Client: A phenylalanine sits on a strand at the heart of the site on my target, a PD-(D/E)XK nuclease family protein from Liberibacter.

Target sequence: MFYKKHILVSGRIDQISISQKNIFIFEYKTHHHVPEEIECIPSSHIAQLSIYEKILKDSYPDKSLTCLLIYVSQPKIFIIPQDKLNKAFAEIETTIS

Starting nanobody: QVQLQESGGGLVQAGGSLRLSCAASGRTSNINLMGWFRQAPGKEREFVATISGIDGGTYYTDSVKGRFTISRDNAKNTVYLQMNSLKPDDTAVYYCAALLIYYDGDDLSGAEIYWGQGTQVTVSS

Computed backbone of the complex, before any changes:
Amino acid sequence: MFYKKHILVSGRIDQISISQKNIFIFEYKTHHHVPEEIECIPSSHIAQLSIYEKILKDSYPDKSLTCLLIYVSQPKIFIIPQDKLNKAFAEIETTIS
Amino acid sequence: QVQLQESGGGLVQAGGSLRLSCAASGRTSNINLMGWFRQAPGKEREFVATISGIDGGTYYTDSVKGRFTISRDNAKNTVYLQMNSLKPDDTAVYYCAALLIYYDGDDLSGAEIYWGQGTQVTVSS
């Protein structure tokens, strides 16, 4: 809601797919420095996804939402756990409130 | 467990057109996305276009919007990339990719990406 009003509209979701029960967010990264572990993913990449997730969750509260980061150069796929998304979003809320 | 076979690459003059095909075989029921990536000599692999097996949605990188069209024939498990108004900068090896998402019951248990062998597209001026 308030994110649509501020600066966070500058990024586009690369791909969303919506089914009856699920929403998938697919975010593609072309960086050739691919994180080895989920803990090495740049915090800005997680923050971006957390915002997308909250916007879509507000619009589709009855659907399950899954965020995938796809680093295309190796390739490597990360499924971002809900607790990491929640933590990143809470940090954003603290900053702007 | 998924095999991807690309075809349709070749040499073409600037302004020309090509149509790439990617046929998927094997365990295709779990394919959630199919798409095209490309890699020019000395450059990193970049995203070109995807089509969702879930809702048919498409997404394109900015440099190909309006020139390239991705489409899917679900009966044949085949994805196409129609490339029009080709430019020398489109010269690359084009790779088909398929993303599979797996569930253990209702819980997401993993995802895999499968790649084709690539097909060369060369655009001469």

Consultant: That is target F26, which meets binder L33, L99 and I101, counting sequentially along each chain rather than by an antibody scheme. Every structure and binding effect here is computed, not measured.

Client: Binder N32 has no steady contact, and L108 rests on target T66 and I79. What would you anticipate from N32H+L108T?

Consultant: A predicted improvement, making this the current lead. Binder H32 hydrogen-bonds to target S17 and packs against F24 and F26, while T108 hydrogen-bonds to target T66. Histidine's polar ring plausibly suits that mixed surface, though either substitution could be responsible.

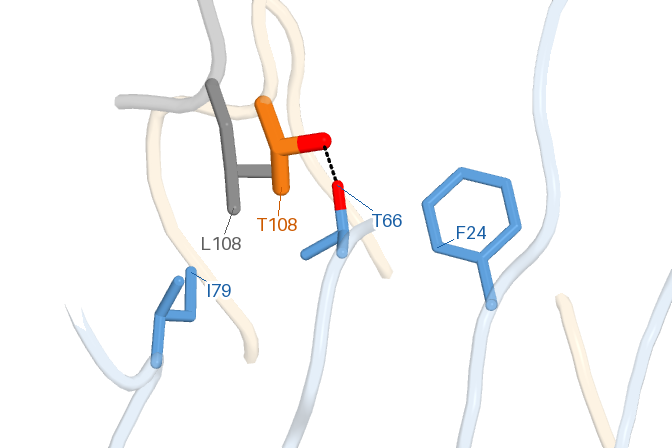
L108T near target F24, T66 and I79, with the old side chain gray, the new one orange and target residues blue. The close-ups each come from a single predicted structure, whose polar contacts are dashed; some don't hold up in repeat predictions, and the text doesn't count them.

Client: Binder T50 hydrogen-bonds to target Q15, and I113 lies against target P75 and I77. How would you characterise T50Y+I113Y?

Consultant: Strongly unfavourable in the prediction. No reliable pose emerges; two bulky rings may overcrowd the interface.

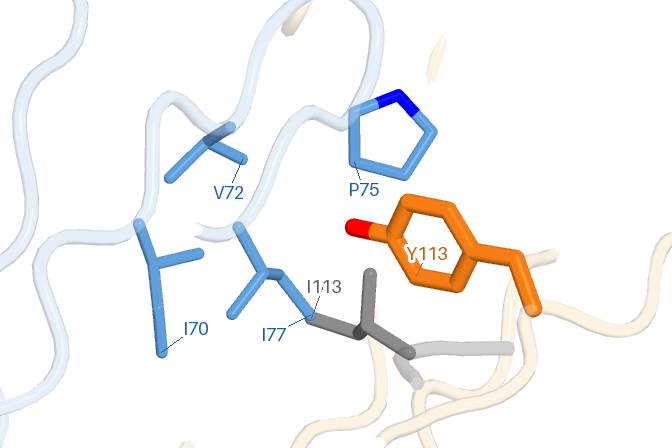
I113Y near target P75 and I77.

Client: Binder L33 touches target Q15 and F26, and S52 hydrogen-bonds to target S17. Does L33Y+S52V make a better or worse binder?

Consultant: A much worse one, as modelled, with no dependable placement. Tyrosine may be too large, and valine lacks serine's hydroxyl.

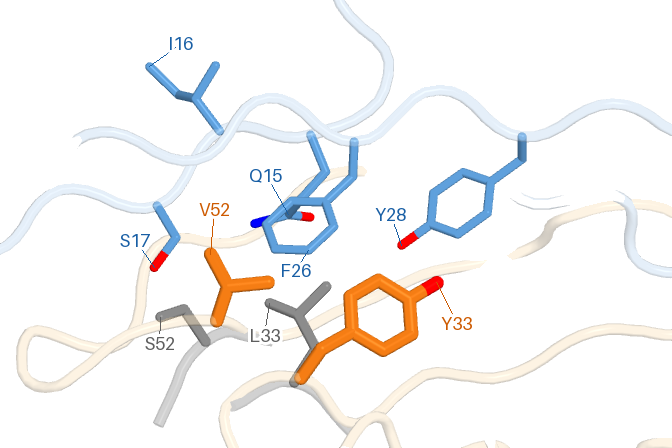
L33Y+S52V overlaid on the earlier pose, near target Q15, S17 and F26.

Client: Back at the binder residues facing target Q15, P75 and I77, is T50A+I113L a gain or a loss?

Consultant: A large predicted loss, with the pose unresolved. Alanine cannot make threonine's hydrogen bond, and leucine branches differently from isoleucine, so more than bulk may matter.

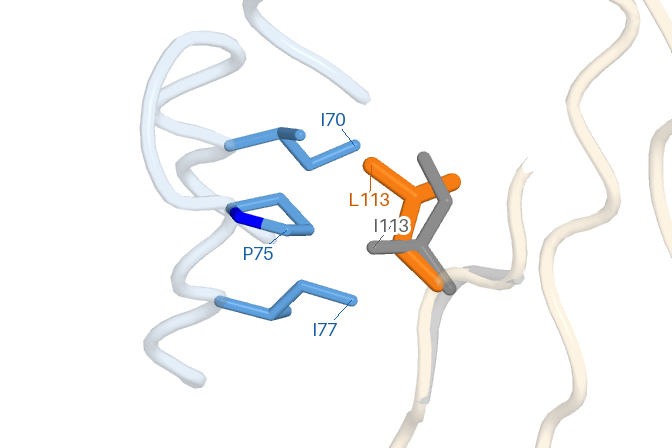
I113L overlaid on the earlier pose, near target P75 and I77.

Client: Binder I101 packs against target F24 and F26, while E112 grazes target I77. Is binding lost with I101K+E112D?

Consultant: Yes, predicted binding falls sharply, and the docking is uncertain. A charge on that hydrophobic patch is the likelier culprit.

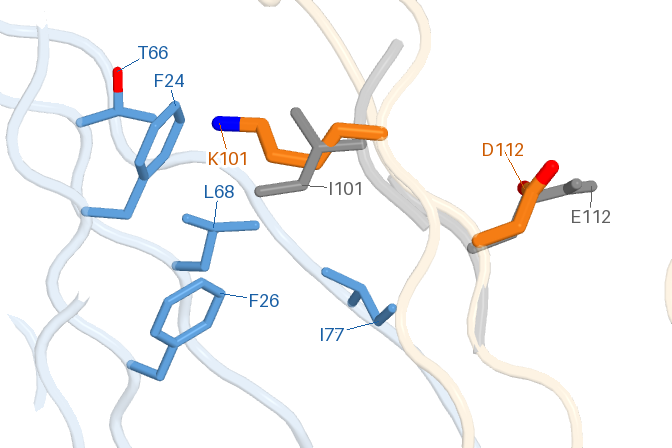
I101K+E112D overlaid on the earlier pose, near target F24, F26 and I77.

Client: Binder T50 and S52 hydrogen-bond to target Q15 and S17. What do you expect from T50V+S52T?

Consultant: A steep computed decline, without a trustworthy pose. Valine keeps threonine's shape but drops its hydroxyl, which may be important, although S52T's extra methyl could also interfere.

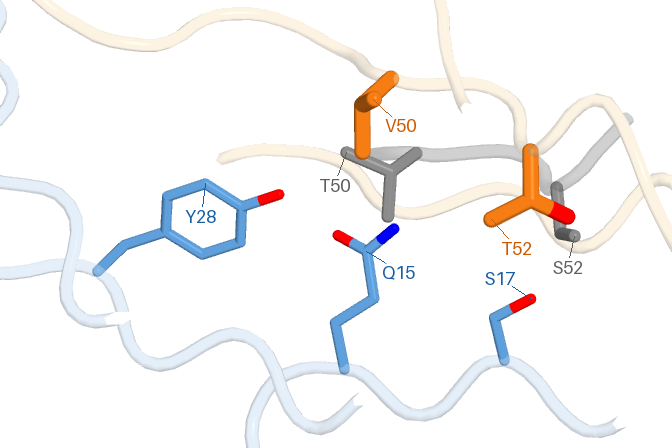
T50V+S52T near target Q15, S17 and Y28.

Client: Binder D55 hydrogen-bonds to target I18's backbone, and Y59 covers target D14 and Q15. What is the effect of D55S+Y59Q?

Consultant: Unfavourable, by prediction, with no settled placement. Serine may be too short to reach that backbone.

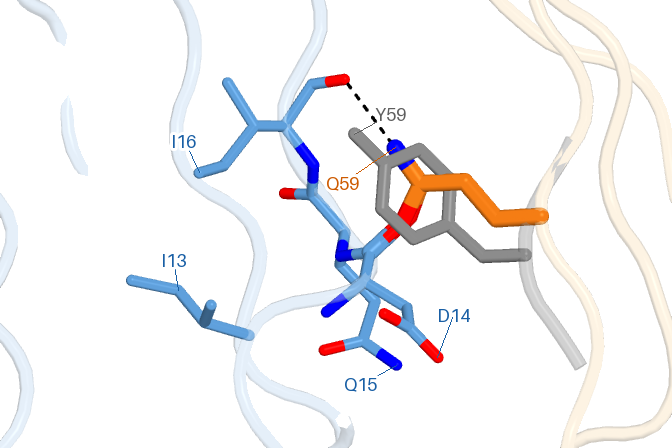
Y59Q near target D14 and Q15.

Client: Binder G57 brushes target Q15, and L99 contacts target F26, I70 and I77. Better or worse with G57S+L99I?

Consultant: Predicted better, so it becomes the current lead. Binder S57 hydrogen-bonds to target I16's backbone, I99 retains target F26 and I70, and binder A111 reaches target I79. The added anchor on the strand may help, as may the reshaped packing.

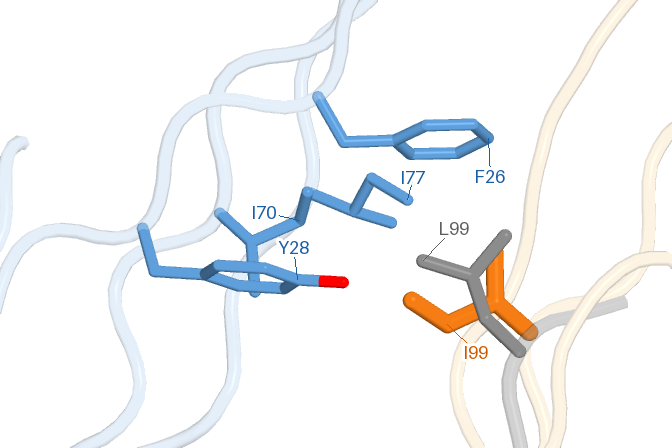
L99I near target F26, I70 and I77.

Client: Binder S52 bonds to target S17, and I54 leans on target S19. Gain or loss for S52L+I54T?

Consultant: Neither, as computed, so the current lead stays. Binder L52 packs against target S17, T54 hardly touches it, and D55 loses its backbone bond. Packing can apparently replace serine's hydrogen bond here.

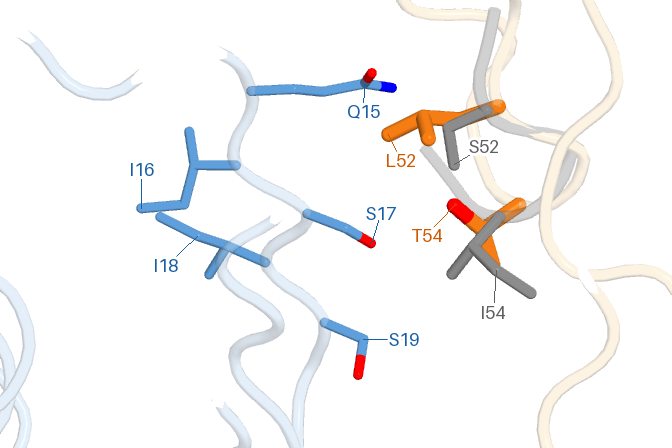
S52L+I54T near target S17 and S19.

Client: Binder S57 bonds to target I16's backbone, and Y59 lies over target D14 and Q15. Does S57N+Y59R cost binding?

Consultant: No, predicted binding is preserved, and the current lead stands. Binder N57 keeps the bond, and R59 adds others to the backbone of target I13 and D14. The contacts don't explain why these bring no benefit.

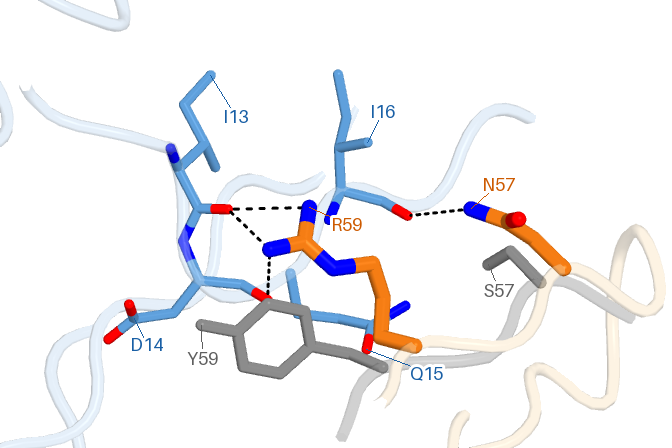
S57N+Y59R near target I13, D14 and I16.

Client: Binder I101 now touches target F24 and L68, and I113 target P75 and I77. What would you anticipate from I101N+I113R?

Consultant: A severe predicted decline, with no credible pose. Both put polar groups against hydrophobic surface, probably shedding water without compensation.

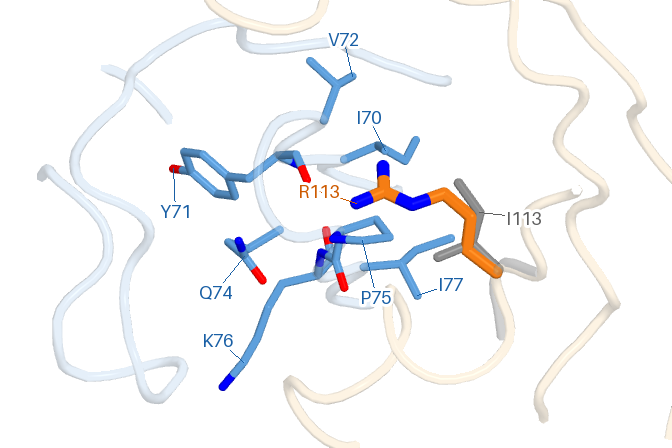
I113R overlaid on the earlier pose, near target P75 and I77.

Client: Binder H32 engages target S17, F24 and F26, S57 target I16, and I113 target P75 and I77. How would you characterise H32W+S57H+I113V?

Consultant: Highly unfavourable, as modelled. Binder W32 keeps only target F24, H57 has no stable partner, and V113 keeps only target I77. Losing two hydrogen bonds and some packing together probably explains it.

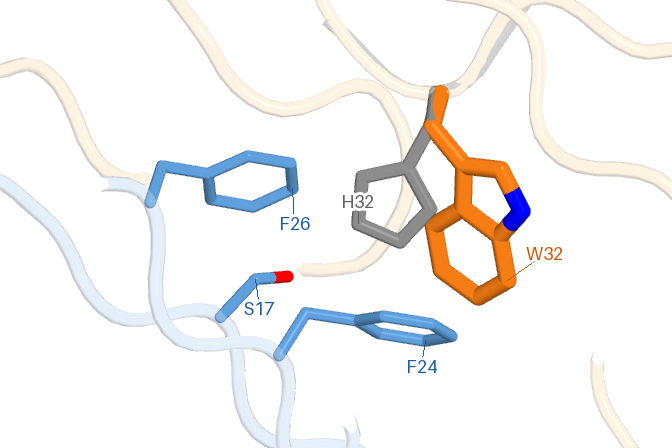
H32W near target S17, F24 and F26.

Client: Binder S52 bonds to target S17, I99 packs on target F26 and I70, and D106 forms a salt bridge with target K21. Better or worse with S52R+I99L+D106N?

Consultant: Far worse by prediction, and not reliably placed. Leucine at 99 served in earlier designs, so I suspect the long, charged arginine or the neutralised aspartate more.

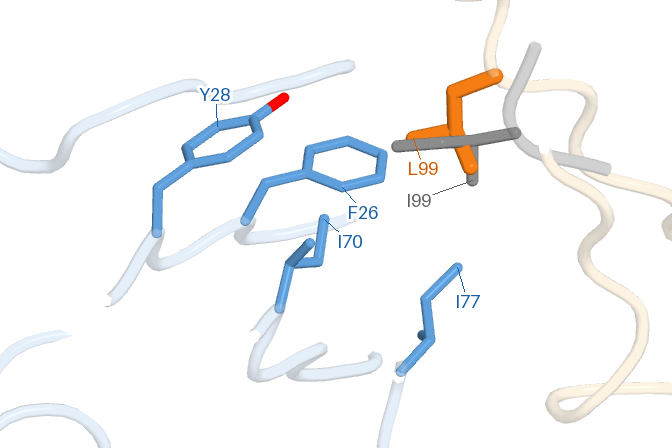
I99L near target F26 and I70.

Client: Binder L33 meets target Q15 and F26, and Y103 target F24. Is L33I+Y103H a gain or a loss?

Consultant: Neither in the prediction, so it isn't kept. Binder I33 holds both contacts, while H103 only skims target F24. Binder I99 gains target Y28 and I113 loses target I77, perhaps an even trade.

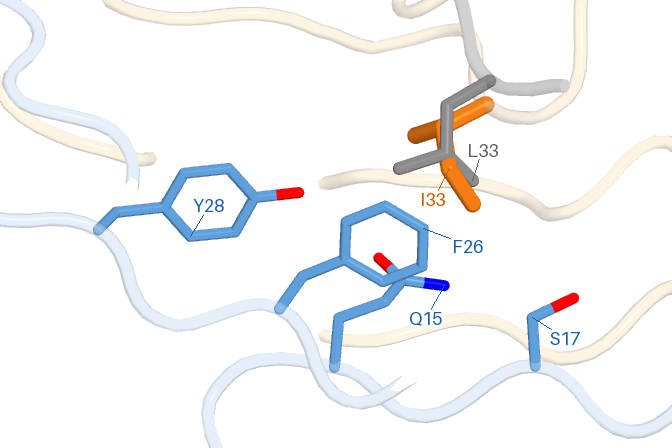
L33I near target Q15 and F26.

Client: Binder L33 still has those partners, and T108 hydrogen-bonds to target T66. Is binding lost with L33I+T108V?

Consultant: No, predicted binding rises, and this becomes the current lead. Binder I33 behaves as before, while V108 swaps the hydrogen bond for packing on target F24 and T66. The previous step points toward valine's hydrophobic fit as the cause, without isolating it.

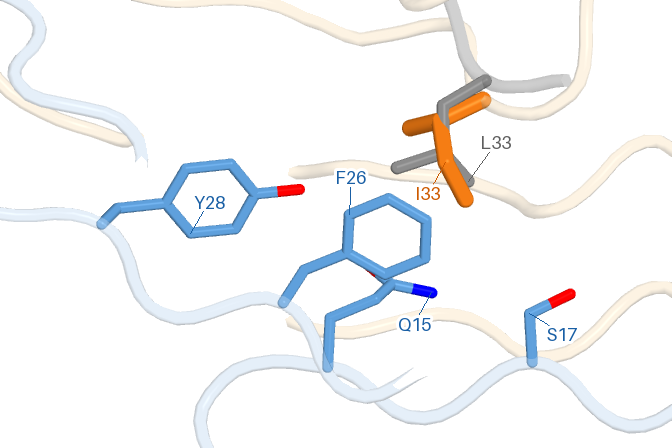
L33I near target Q15, F26 and Y28.

Client: Binder I101 rests on target F24, and D106 now only grazes target K21. What do you expect from I101L+D106N?

Consultant: A predicted decline. Binder L101 still touches target F24, but N106 has no steady contact, I99 and A111 lose target I70 and I79, and binder D62 loses a salt bridge with target R12. Altered branching may shift the fit.

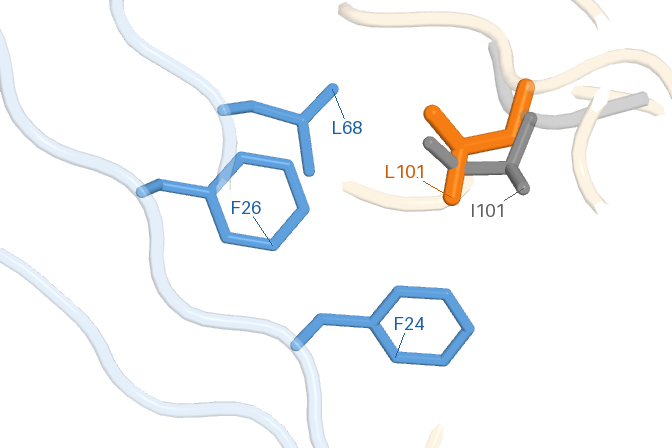
I101L near target F24 and F26.

Client: Binder H32 contacts target S17, F24 and F26, and D55 target S17 and I18's backbone. What is the effect of H32Q+D55G?

Consultant: Unfavourable, as computed. Binder Q32 keeps target S17 and F24 but loses F26, G55 holds nothing, and neighbouring S52 and I54 lose contacts. The ring and the CDR2 anchor may both be missed.

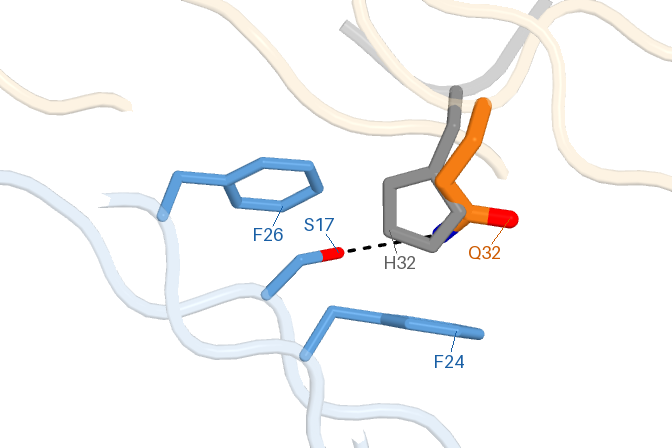
H32Q near target S17, F24 and F26.

Client: With binder I101 on target F24 and E112 skimming target I77, is I101R+E112A better or worse?

Consultant: Much worse in the model, with no convincing pose. Like lysine, arginine probably sits badly on this hydrophobic patch.

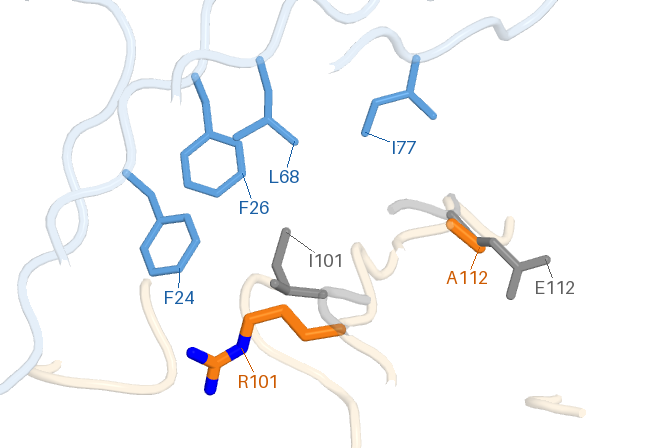
I101R+E112A overlaid on the earlier pose, near target F24, F26 and I77.

Client: Binder D55 bonds to target I18's backbone, Y59 covers target D14 to I16, bonding to I16's backbone, and E112 grazes target I77. Gain or loss for D55E+Y59G+E112T?

Consultant: A predicted gain, giving a new current lead. Binder E55 keeps the bond and adds packing on target I18, G59's backbone bonds to target Q15, and T112 stays peripheral. Binder F47 reaches target D14, and R45 target V72. Removing the ring may let the surfaces settle closer, but no substitution is isolated.

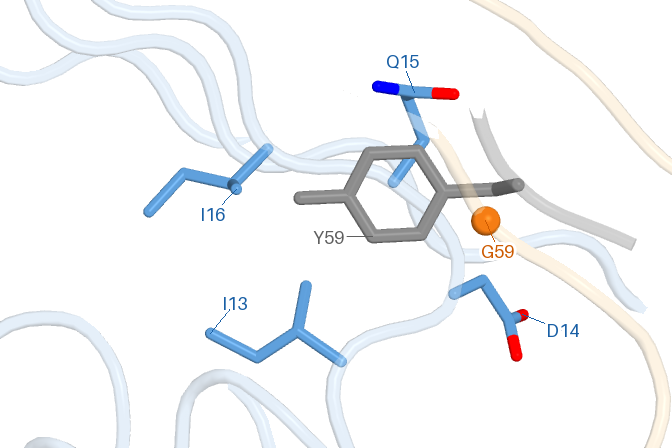
Y59G near target D14, Q15 and I16.

Client: Which design is best overall?

Consultant: That one, carrying N32H+L33I+D55E+G57S+Y59G+L99I+L108V+E112T. It is predicted to bind far better than the start, with a confidently modelled interface.

Final sequence: QVQLQESGGGLVQAGGSLRLSCAASGRTSNIHIMGWFRQAPGKEREFVATISGIEGSTGYTDSVKGRFTISRDNAKNTVYLQMNSLKPDDTAVYYCAAILIYYDGDDVSGATIYWGQGTQVTVSS

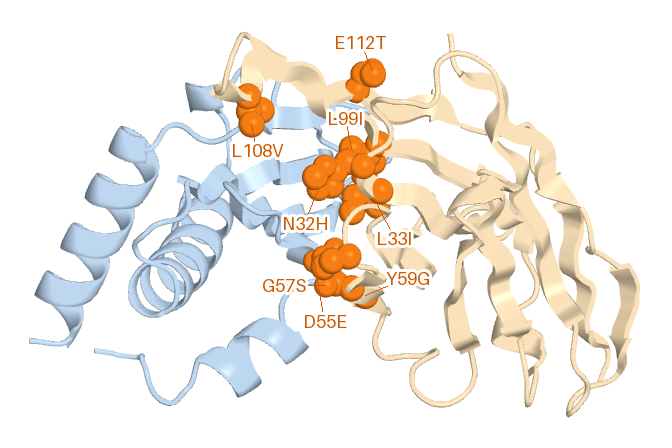
The final complex, with the target pale blue, the binder pale orange and the changed side chains as orange spheres.

Client: So what does this target want?

Consultant: The predictions favour branched hydrophobic side chains over target F24, F26 and Y28: isoleucine at binder 33, 99 and 101, and valine at 108. Binder I113 covers target P75 and I77, and H32 links the phenylalanines to target S17.

Along target Q15 to I18, they favour hydrogen bonding, from threonine at binder 50, serine at 52 and 57, an acidic side chain at 55 and glycine's backbone at 59, though 52, 57 and 59 accept some alternatives.

They argue against charged or polar residues at binder 101, replacing T50 or I113, shortening 55, and large rings at 32 or 33. Since substitutions always came together, each preference is an inference.